# Fitting an antibody to the CaMKII association domain

How does one antibody accommodate both oily and charged side chains on a single surface? That is the problem posed by this target, a calcium/calmodulin-dependent protein kinase II (CaMKII) association-domain protein. The site spans a helix, strands and loops, mixing groups that prefer burial with groups that are costly to take out of water.

Target sequence: MILSETQQIIKIIETFFETGKTKNFAPLREIQLNDSAFSSFSDMPPYDLKDYTTSMVLEELRFVSISDYDYQIKNPKISIFGETAIVAFELQQKGMLVDNKAYTGEYITIQGRATFVLVKKPTWKIVHIHLSKIKE

Starting antibody Fv: VH: QVQLVQSGAEVKKPGASVKVSCKASGYNPRHTSSNWMRQAPGQGLEWMGWIAWNDRKTTYADKFQGRVTFTLDTSISTAYMELSRLRSDDTAVYYCAREFIILYDLDYWGQGTLVTVSS VL: DVVMTQSPLSLPVTLGQPASISCRSSQSLQDSIGFNFLHWYLQKPGQSPQLLIYLGLRRYSGVPDRFSGSGSGTDFTLKISRVEAEDVGVYYCMQGTKSRDTFGQGTKLEIK

In silico complex, binder last:
Amino acid sequence: MILSETQQIIKIIETFFETGKTKNFAPLREIQLNDSAFSSFSDMPPYDLKDYTTSMVLEELRFVSISDYDYQIKNPKISIFGETAIVAFELQQKGMLVDNKAYTGEYITIQGRATFVLVKKPTWKIVHIHLSKIKE
Amino acid sequence: QVQLVQSGAEVKKPGASVKVSCKASGYNPRHTSSNWMRQAPGQGLEWMGWIAWNDRKTTYADKFQGRVTFTLDTSISTAYMELSRLRSDDTAVYYCAREFIILYDLDYWGQGTLVTVSS
Amino acid sequence: DVVMTQSPLSLPVTLGQPASISCRSSQSLQDSIGFNFLHWYLQKPGQSPQLLIYLGLRRYSGVPDRFSGSGSGTDFTLKISRVEAEDVGVYYCMQGTKSRDTFGQGTKLEIK
């Protein structure tokens, strides 16, 4: 089966969030560009702009802290400019946020917005992520 | 912006109680805890305990167990620390700080509240 | 209870020279996945403590790159590559892996 450029890009973004469900984080390094140009903003602390190495660590820590993680990508818009793509969508995330210090958990739902920038080298790779919460 | 604003300085006599407030603004305190520390003049930081915003679960340092009480008023996003049966060696600056439950770091601190206990 | 031990407790340094502060814990601060829940704070004279380094090695927002953290498990180090006058204060390590937070004794950095 041959995937269109749009299908390839969406599959990469789904793979990113799917690691939160499977807790198998090896795909994160495969789909994100290991380069000094990589950067990300998270929807959870810390909120500063992060490089590749910090992003890999904090993405995994965030996902392991939410048991029964699930997500929904809503209304994605994909814009391709040669070898660069911008994907914007609404994002719902949910699951049990686990506090291993207090031995408690709380079911959470996060409504937010996401922007992913990808480059093709030679396959599509994520080069920037911006996750934000919609303020209640 | 994220801020923790504490109540003003207090002078107390031995045997009295003090209640220090810590108002949180610029963030939703769910999924955080309020930690309380104190620092006697010329001394290091001493952890007093924490209270979780989601369920009000508390942990008190053994040294303060039975003398300290943490409470929350969620309607005004304010945490409180009350220390009773004050002694002269309770003279210190008292701090609140936010702890995020994923990282367990204290990323924002209040400005501190000086409590002086003297006869 | 996890005991955090800092050394040295007093650190006079010449401007522009490096500085190194050690923090040792009585128990491993590394979780089952490999994250080290050790944080470093600076309290400048007359100020509240501020977060410098989280998870043993990550600089917090706005922290100059002359600060670096290293170590894992029970042994951690904070380094300043070139000390500046604004770096004066007391440095604390803290563990956040247990139900009770524990600070080191503090290291007072002074310009000599």
């Amino acid at each position: 089966m041959i995937l269109s450029e749009t299908q390839q890009i969406i599959k990469i973004i789904e793979t990113f969030f799917e690691t939160g469900k499977t807790k198998n984080f090896a795909p994160l390094r495969e789909i994100q560009l290991n380069d000094s140009a990589f950067s990300s903003f998270s929807d959870m602390p810390p909120y500063d702009l992060k490089d590749y190495t910090t992003s890999m660590v904090l993405e995994e820590l965030r996902f392991v802290s939410i048991s029964d993680y699930d997500y929904q990508i809503k209304n994605p818009k994909i814009s391709i400019f040669g070898e660069t793509a911008i994907v914007a969508f609404e994002l719902q995330q949910k699951g049990m946020l686990v506090d291993n210090k207090a031995y408690t958990g709380e079911y959470i739902t996060i409504q937010g917005r996401a922007t992913f920038v990808l480059v093709k080298k030679p396959t599509w790779k994520i080069v920037h992520i911006h996750l934000s919460k919609i303020k209640e | 912006q994220v801020q923790l604003v504490q109540s003003g300085a207090e002078v107390k006599k031995p045997g009295a109680s003090v209640k220090v407030s810590c108002k949180a603004s610029g963030y939703n305190p769910r999924h955080t805890s309020s930690n309380w520390m104190r620092q006697a003049p010329g001394q290091g930081l001493e952890w007093m305990g924490w209270i979780a915003w989601n369920d009000r679960k508390t942990t008190y340092a053994d040294k303060f167990q039975g003398r300290v009480t943490f409470t929350l008023d969620t309607s005004i996003s304010t945490a409180y620390m009350e220390l009773s049966r004050l002694r002269s060696d309770d003279t210190a600056v008292y701090y609140c700080a936010r702890e995020f439950i994923i990282l367990y770091d204290l990323d924002y601190w209040g400005q501190g509240t000086l409590v002086t206990v003297s006869s | 209870d996890v005991v955090m031990t800092q050394s040295p407790l007093s650190l006079p340094v010449t401007l522009g020279q490096p500085a190194s502060i050690s923090c040792r814990s009585s128990q491993s601060l590394q979780d089952s996945i490999g994250f080290n829940f050790l944080h470093w704070y600076l309290q400048k004279p007359g100020q509240s403590p501020q977060l410098l380094i989280y998870l043993g090695l990550r600089r917090y927002s706005g922290v100059p790159d002359r600060f670096s953290g290293s170590g894992s498990g029970t042994d951690f180090t904070l380094k300043i590559s070139r000390v500046e006058a604004e770096d004066v204060g007391v440095y604390y390590c803290m563990q956040g892996t247990k139900s009770r937070d524990t600070f080191g004794q503090g290291t007072k950095l002074e310009i000599k």

Every structure and binding effect here comes from computation, and none has been measured. VH and VL denote the antibody's heavy and light variable domains, and numbering is sequential along each chain. Each round mutates the working design, the best so far, and is compared with it.

## Round 1: VL Y54N, R59K and S61N

Q: What happens when VL Tyr54 and Ser61 become asparagines and VL Arg59 becomes lysine?

A: Predicted affinity decreases sharply, and the starting design stays. VL Tyr54, a framework residue, rests against target Pro46 and Leu58. In CDR-L2, VL Ser61 meets target Asp48, while VL Arg59 has no stable partner. The mutant cannot be placed reliably on the target, so its contacts are unknown. Losing the aromatic ring is a plausible cause, but the mutations are not separated.

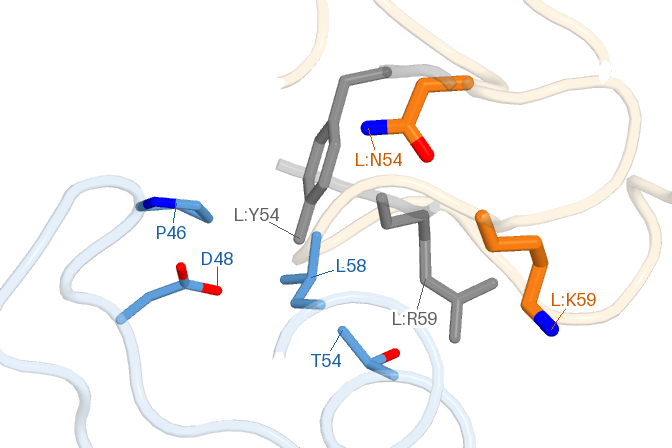
VL Y54N and R59K near target Pro46, Asp48, Thr54 and Leu58, with old side chains in gray, new ones in orange and target residues in blue. Dashes in these pictures mark polar contacts in a single prediction; a bond that most other predictions lack is treated as absent in the text.

## Round 2: VH D55S

Q: Does it matter if VH Asp55, in CDR-H2, becomes a neutral serine?

A: Yes, the variant scores above the start and becomes the working design. Both side chains only graze target Thr104, but nearby VH Lys57 now lies against target Ala102. That closer fit may help, as may removing a negative charge from a loop facing target Glu106.

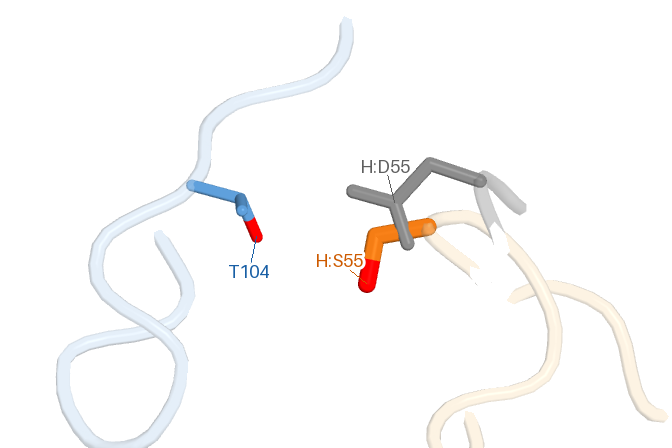
VH D55S beside target Thr104.

## Round 3: VH N54E with VL Y54Q and S99D

Q: What if VH Asn54 and VL Ser99 turn acidic while VL Tyr54 becomes glutamine?

A: The variant scores far below the working design and is dropped. VH Asn54 hydrogen-bonds to target Glu106, whereas glutamate puts a like charge beside it. VL Gln54 fails to keep the tyrosine's contact with target Leu58, and VL Asp99, like the serine, only brushes target Lys101. Repulsion and lost packing could both contribute.

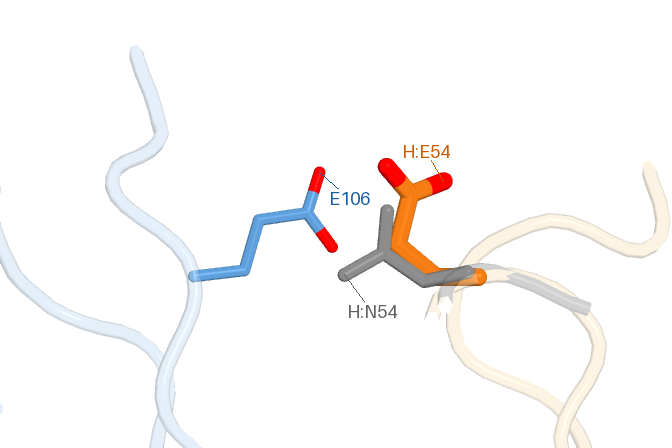
VH N54E beside target Glu106.

## Round 4: VH W50L, K57L and F100T

Q: How does the design fare with leucines for VH Trp50 and Lys57, and threonine for VH Phe100?

A: There is a large decrease in predicted affinity, so none is kept. In CDR-H2, VH Trp50 sits against target Ala102, while its smaller replacement merely skims target Lys101. VH Leu57 cannot make lysine's hydrogen bond to the target Ala102 backbone and instead meets target Thr104, as VH Ser55 now does. In CDR-H3, VH Thr100 loses the ring's contacts with target Met44 and Pro45. This round cannot tell us which loss matters most.

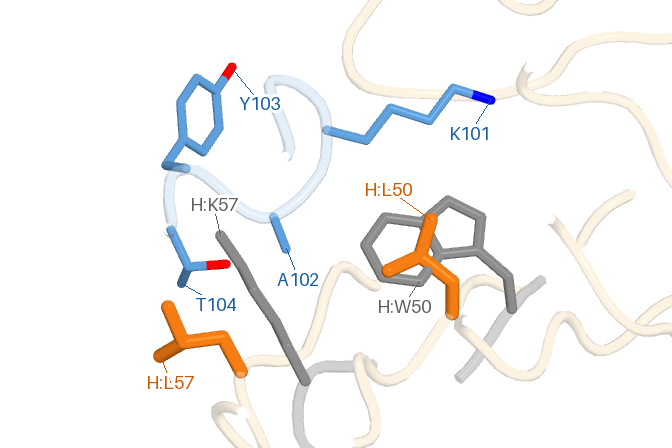
VH K57L and W50L with target Lys101, Ala102, Tyr103 and Thr104.

## Round 5: VH I101W

Q: What does a bulky tryptophan do in place of VH Ile101 in CDR-H3?

A: Predicted affinity is essentially unchanged, and isoleucine stays. Both residues lie against target Leu97 and Asp99, and tryptophan adds a hydrogen bond to the aspartate. Such a bond replaces bonds to water, which may explain why it brings no clear gain.

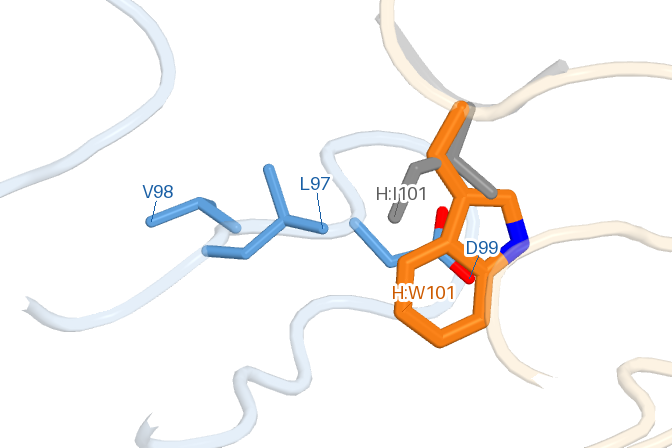
VH I101W with target Leu97, Val98 and Asp99.

## Round 6: VH F100Y

Q: And if VH Phe100 gains a hydroxyl, becoming tyrosine?

A: It scores about level with the working design and is not adopted. The ring keeps its contact with target Pro45 but leaves target Met44, suggesting that touching the methionine from here contributes little.

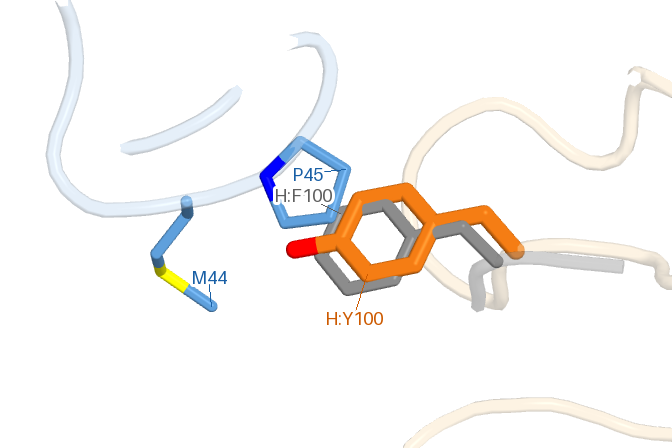
VH F100Y with target Met44 and Pro45.

## Round 7: VL R58L

Q: What follows from exchanging charged VL Arg58, in CDR-L2, for leucine?

A: Predicted affinity increases greatly, giving a new working design. Arginine contacts target Thr54, whereas leucine nestles against target Thr54, Val57 and Leu58. VL Leu55 also comes into contact with target Leu61. These target residues form a largely nonpolar helical face, which leucine can probably cover without the cost of partly burying a charge.

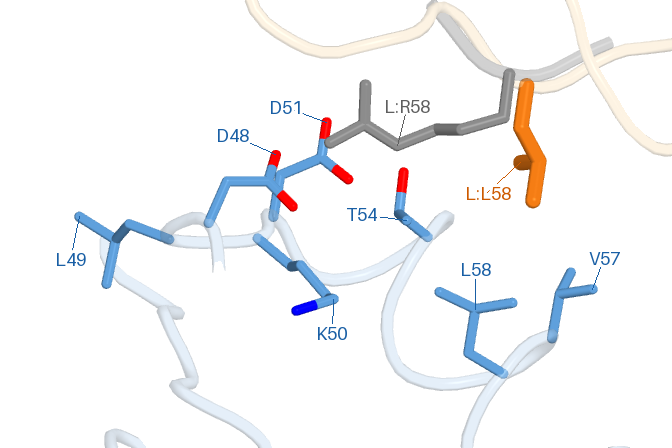
VL R58L with nearby target residues, including Asp48, Thr54, Val57 and Leu58.

## Round 8: VH F100D with VL F35I and T97F

Q: Suppose VH Phe100 becomes aspartate, VL Phe35 isoleucine and VL Thr97 phenylalanine. What is the net effect?

A: The combination scores above the working design, and all three mutations carry forward. VH Asp100 gives up packing against target Met44 and Pro45, only grazing the latter. In CDR-L1, VL Ile35 keeps target Leu61 but loses target Val57 and Glu60. In CDR-L3, VL Phe97 just reaches target Lys101, where threonine has no lasting contact.

The surroundings shift too. VL Ile33 picks up target Glu60, VL Leu58 adds target Thr53, and the VL Gly96 backbone hydrogen-bonds to target Lys101. Meanwhile VH Ile102 leaves target Met44, and VL Leu55 leaves target Leu61. These mixed changes do not clearly explain the gain, and no single mutation can be credited.

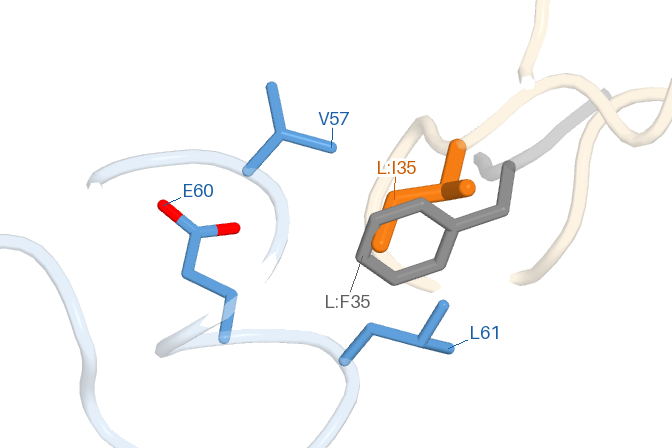
VL F35I with target Val57, Glu60 and Leu61.

## Round 9: VL S99M

Q: Does a longer, nonpolar methionine in place of VL Ser99 in CDR-L3 change anything?

A: Predicted affinity holds about steady, so serine remains. Methionine trades a glancing touch on target Lys101 for packing against target Tyr103. The cost of ordering a flexible side chain may offset that contact.

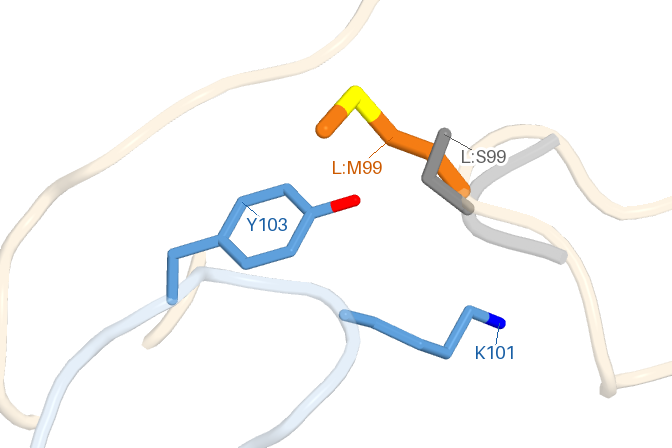
VL S99M with target Lys101 and Tyr103.

## Round 10: VL K98Q

Q: What about neutralizing its neighbor, VL Lys98, with glutamine?

A: The two designs score much alike, and lysine stays. It makes only marginal contact with target Lys101, while VL Gln98 forms a backbone hydrogen bond to that residue. Neither the bond nor the removal of a like charge appears to count for much.

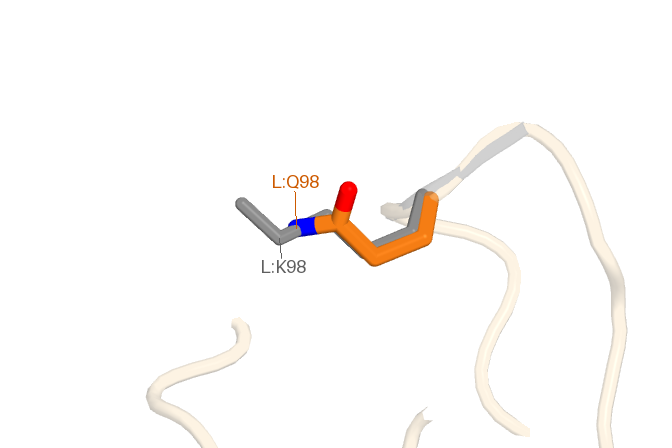
VL K98Q, with no target residue near enough to be drawn.

## Round 11: VH S55T

Q: How does the design respond when VH Ser55 gains a methyl group as threonine?

A: Predicted affinity shows no real change, and serine is retained. Threonine settles against target Thr104, where serine only skims it and target Ala102. Elsewhere, VH Ile102 regains target Met44, but VL Gly96 loses its bond to target Lys101. These effects may cancel or simply be small.

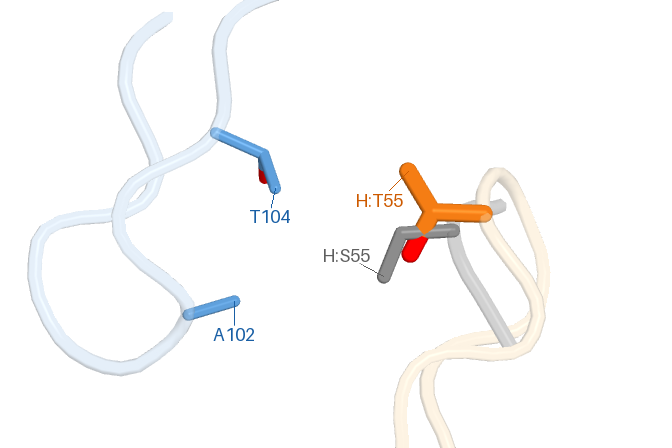
VH S55T with target Ala102 and Thr104.

## Round 12: VH R30Y

Q: What happens when tyrosine replaces VH Arg30 in CDR-H1?

A: The variant scores on a par with the working design, which stands. Tyrosine still lies against target Glu106 but cannot form arginine's salt bridge. VH Asn54 also loses its hydrogen bond to that glutamate, while VH His31 gains packing against it, perhaps compensating.

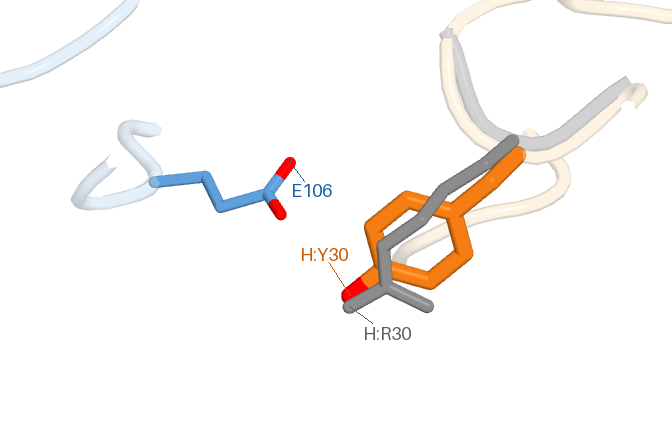
VH R30Y beside target Glu106.

## Round 13: VH R30T

Q: And with a small threonine at the same position?

A: Again predicted affinity stays about the same, and arginine remains. Threonine scarcely reaches target Glu106, losing both the packing and the salt bridge. That bridge therefore seems to add little, as is common for ion pairs exposed to water.

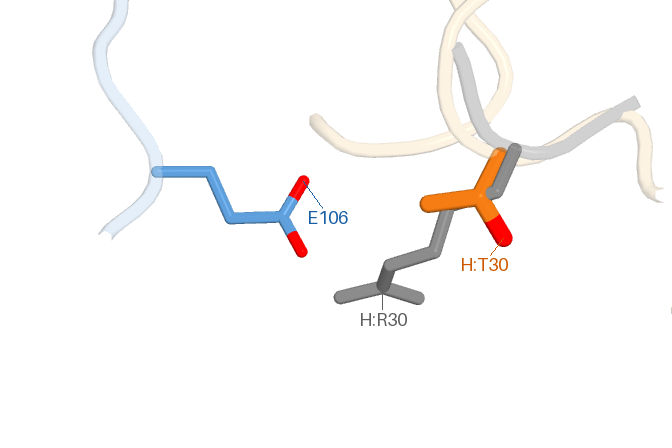
VH R30T beside target Glu106.

## Round 14: VH R30K, K57V and I101K

Q: What comes of lysines for VH Arg30 and Ile101, together with valine for VH Lys57?

A: The set roughly ties with the working design and is not kept. VH Lys30 makes no salt bridge and hardly meets target Glu106. VH Val57 still contacts target Ala102, without the backbone hydrogen bond. VH Lys101 keeps target Asp99 but loses target Leu97, as does VH His31. VL Leu58 parts from target Leu58, while VH Ile102 regains target Met44. The contacts do not explain why these losses cost so little.

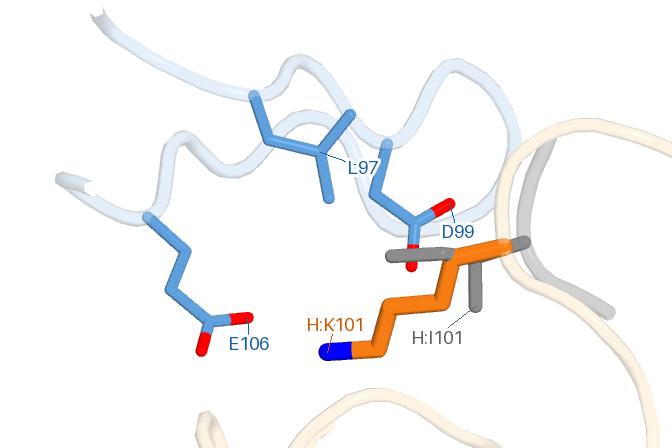
VH I101K with target Leu97, Asp99 and Glu106.

## Round 15: VL G96S

Q: What if VL Gly96, in CDR-L3, acquires serine's side chain?

A: Predicted affinity is much as before, and glycine stays. Its backbone hydrogen bond to target Lys101 gives way to a faint contact, suggesting that the bond is dispensable.

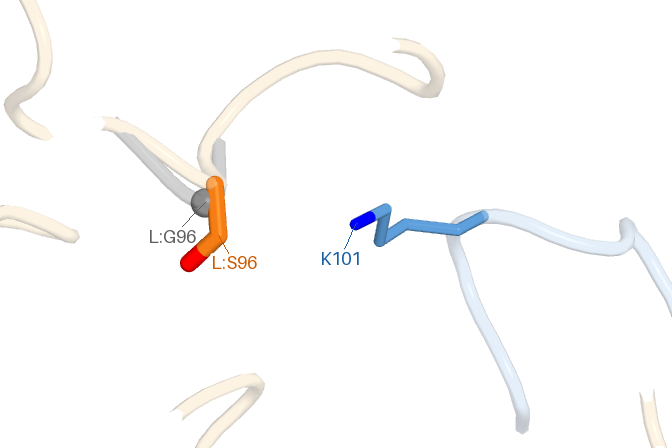
VL G96S beside target Lys101.

## The resulting design

The best design overall comes from round 8. It carries VH D55S and F100D with VL F35I, R58L and T97F, scores far above the start, and has a confidently predicted interface.

Final sequence: VH: QVQLVQSGAEVKKPGASVKVSCKASGYNPRHTSSNWMRQAPGQGLEWMGWIAWNSRKTTYADKFQGRVTFTLDTSISTAYMELSRLRSDDTAVYYCAREDIILYDLDYWGQGTLVTVSS VL: DVVMTQSPLSLPVTLGQPASISCRSSQSLQDSIGINFLHWYLQKPGQSPQLLIYLGLLRYSGVPDRFSGSGSGTDFTLKISRVEAEDVGVYYCMQGFKSRDTFGQGTKLEIK

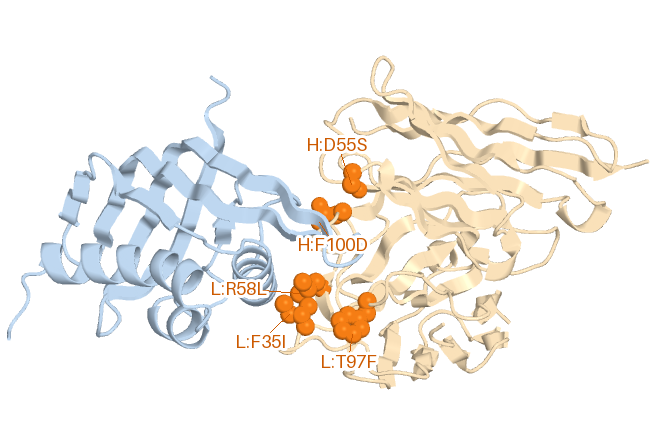
The whole final complex, with the target in pale blue, the antibody in pale orange and side chains that differ from the start as orange spheres.

## What this target wants from a binder

The predictions favor nonpolar cover for the target helix. The clearest evidence is VL Leu58, which spans target Thr53, Thr54, Val57 and Leu58. VL Ile33, Ile35, Phe37 and Tyr54, with VH Ile102, complete that cover, while VH Ile101 rests on target Leu97.

Around the charged groups, the modelled interface supplies polar partners. VH Glu99 and VL Asp101 pair with target Lys101, and VH Tyr104 hydrogen-bonds to target Asp99 and the Asn100 backbone, though no round tests these three antibody residues. VH Trp50 lies against target Lys101 and Ala102, and VH Asn54 hydrogen-bonds to target Glu106. At VH position 55, a small neutral residue is favored over aspartate. VH positions 30, 100 and 101 accept varied side chains, and an extra contact alone need not raise predicted affinity.

The predictions argue against arginine at VL position 58. More tentatively, since these mutations come only in combinations, they disfavor replacing VL Tyr54 with a smaller polar residue, shrinking VH Trp50, or placing an acid at VH position 54, beside target Glu106.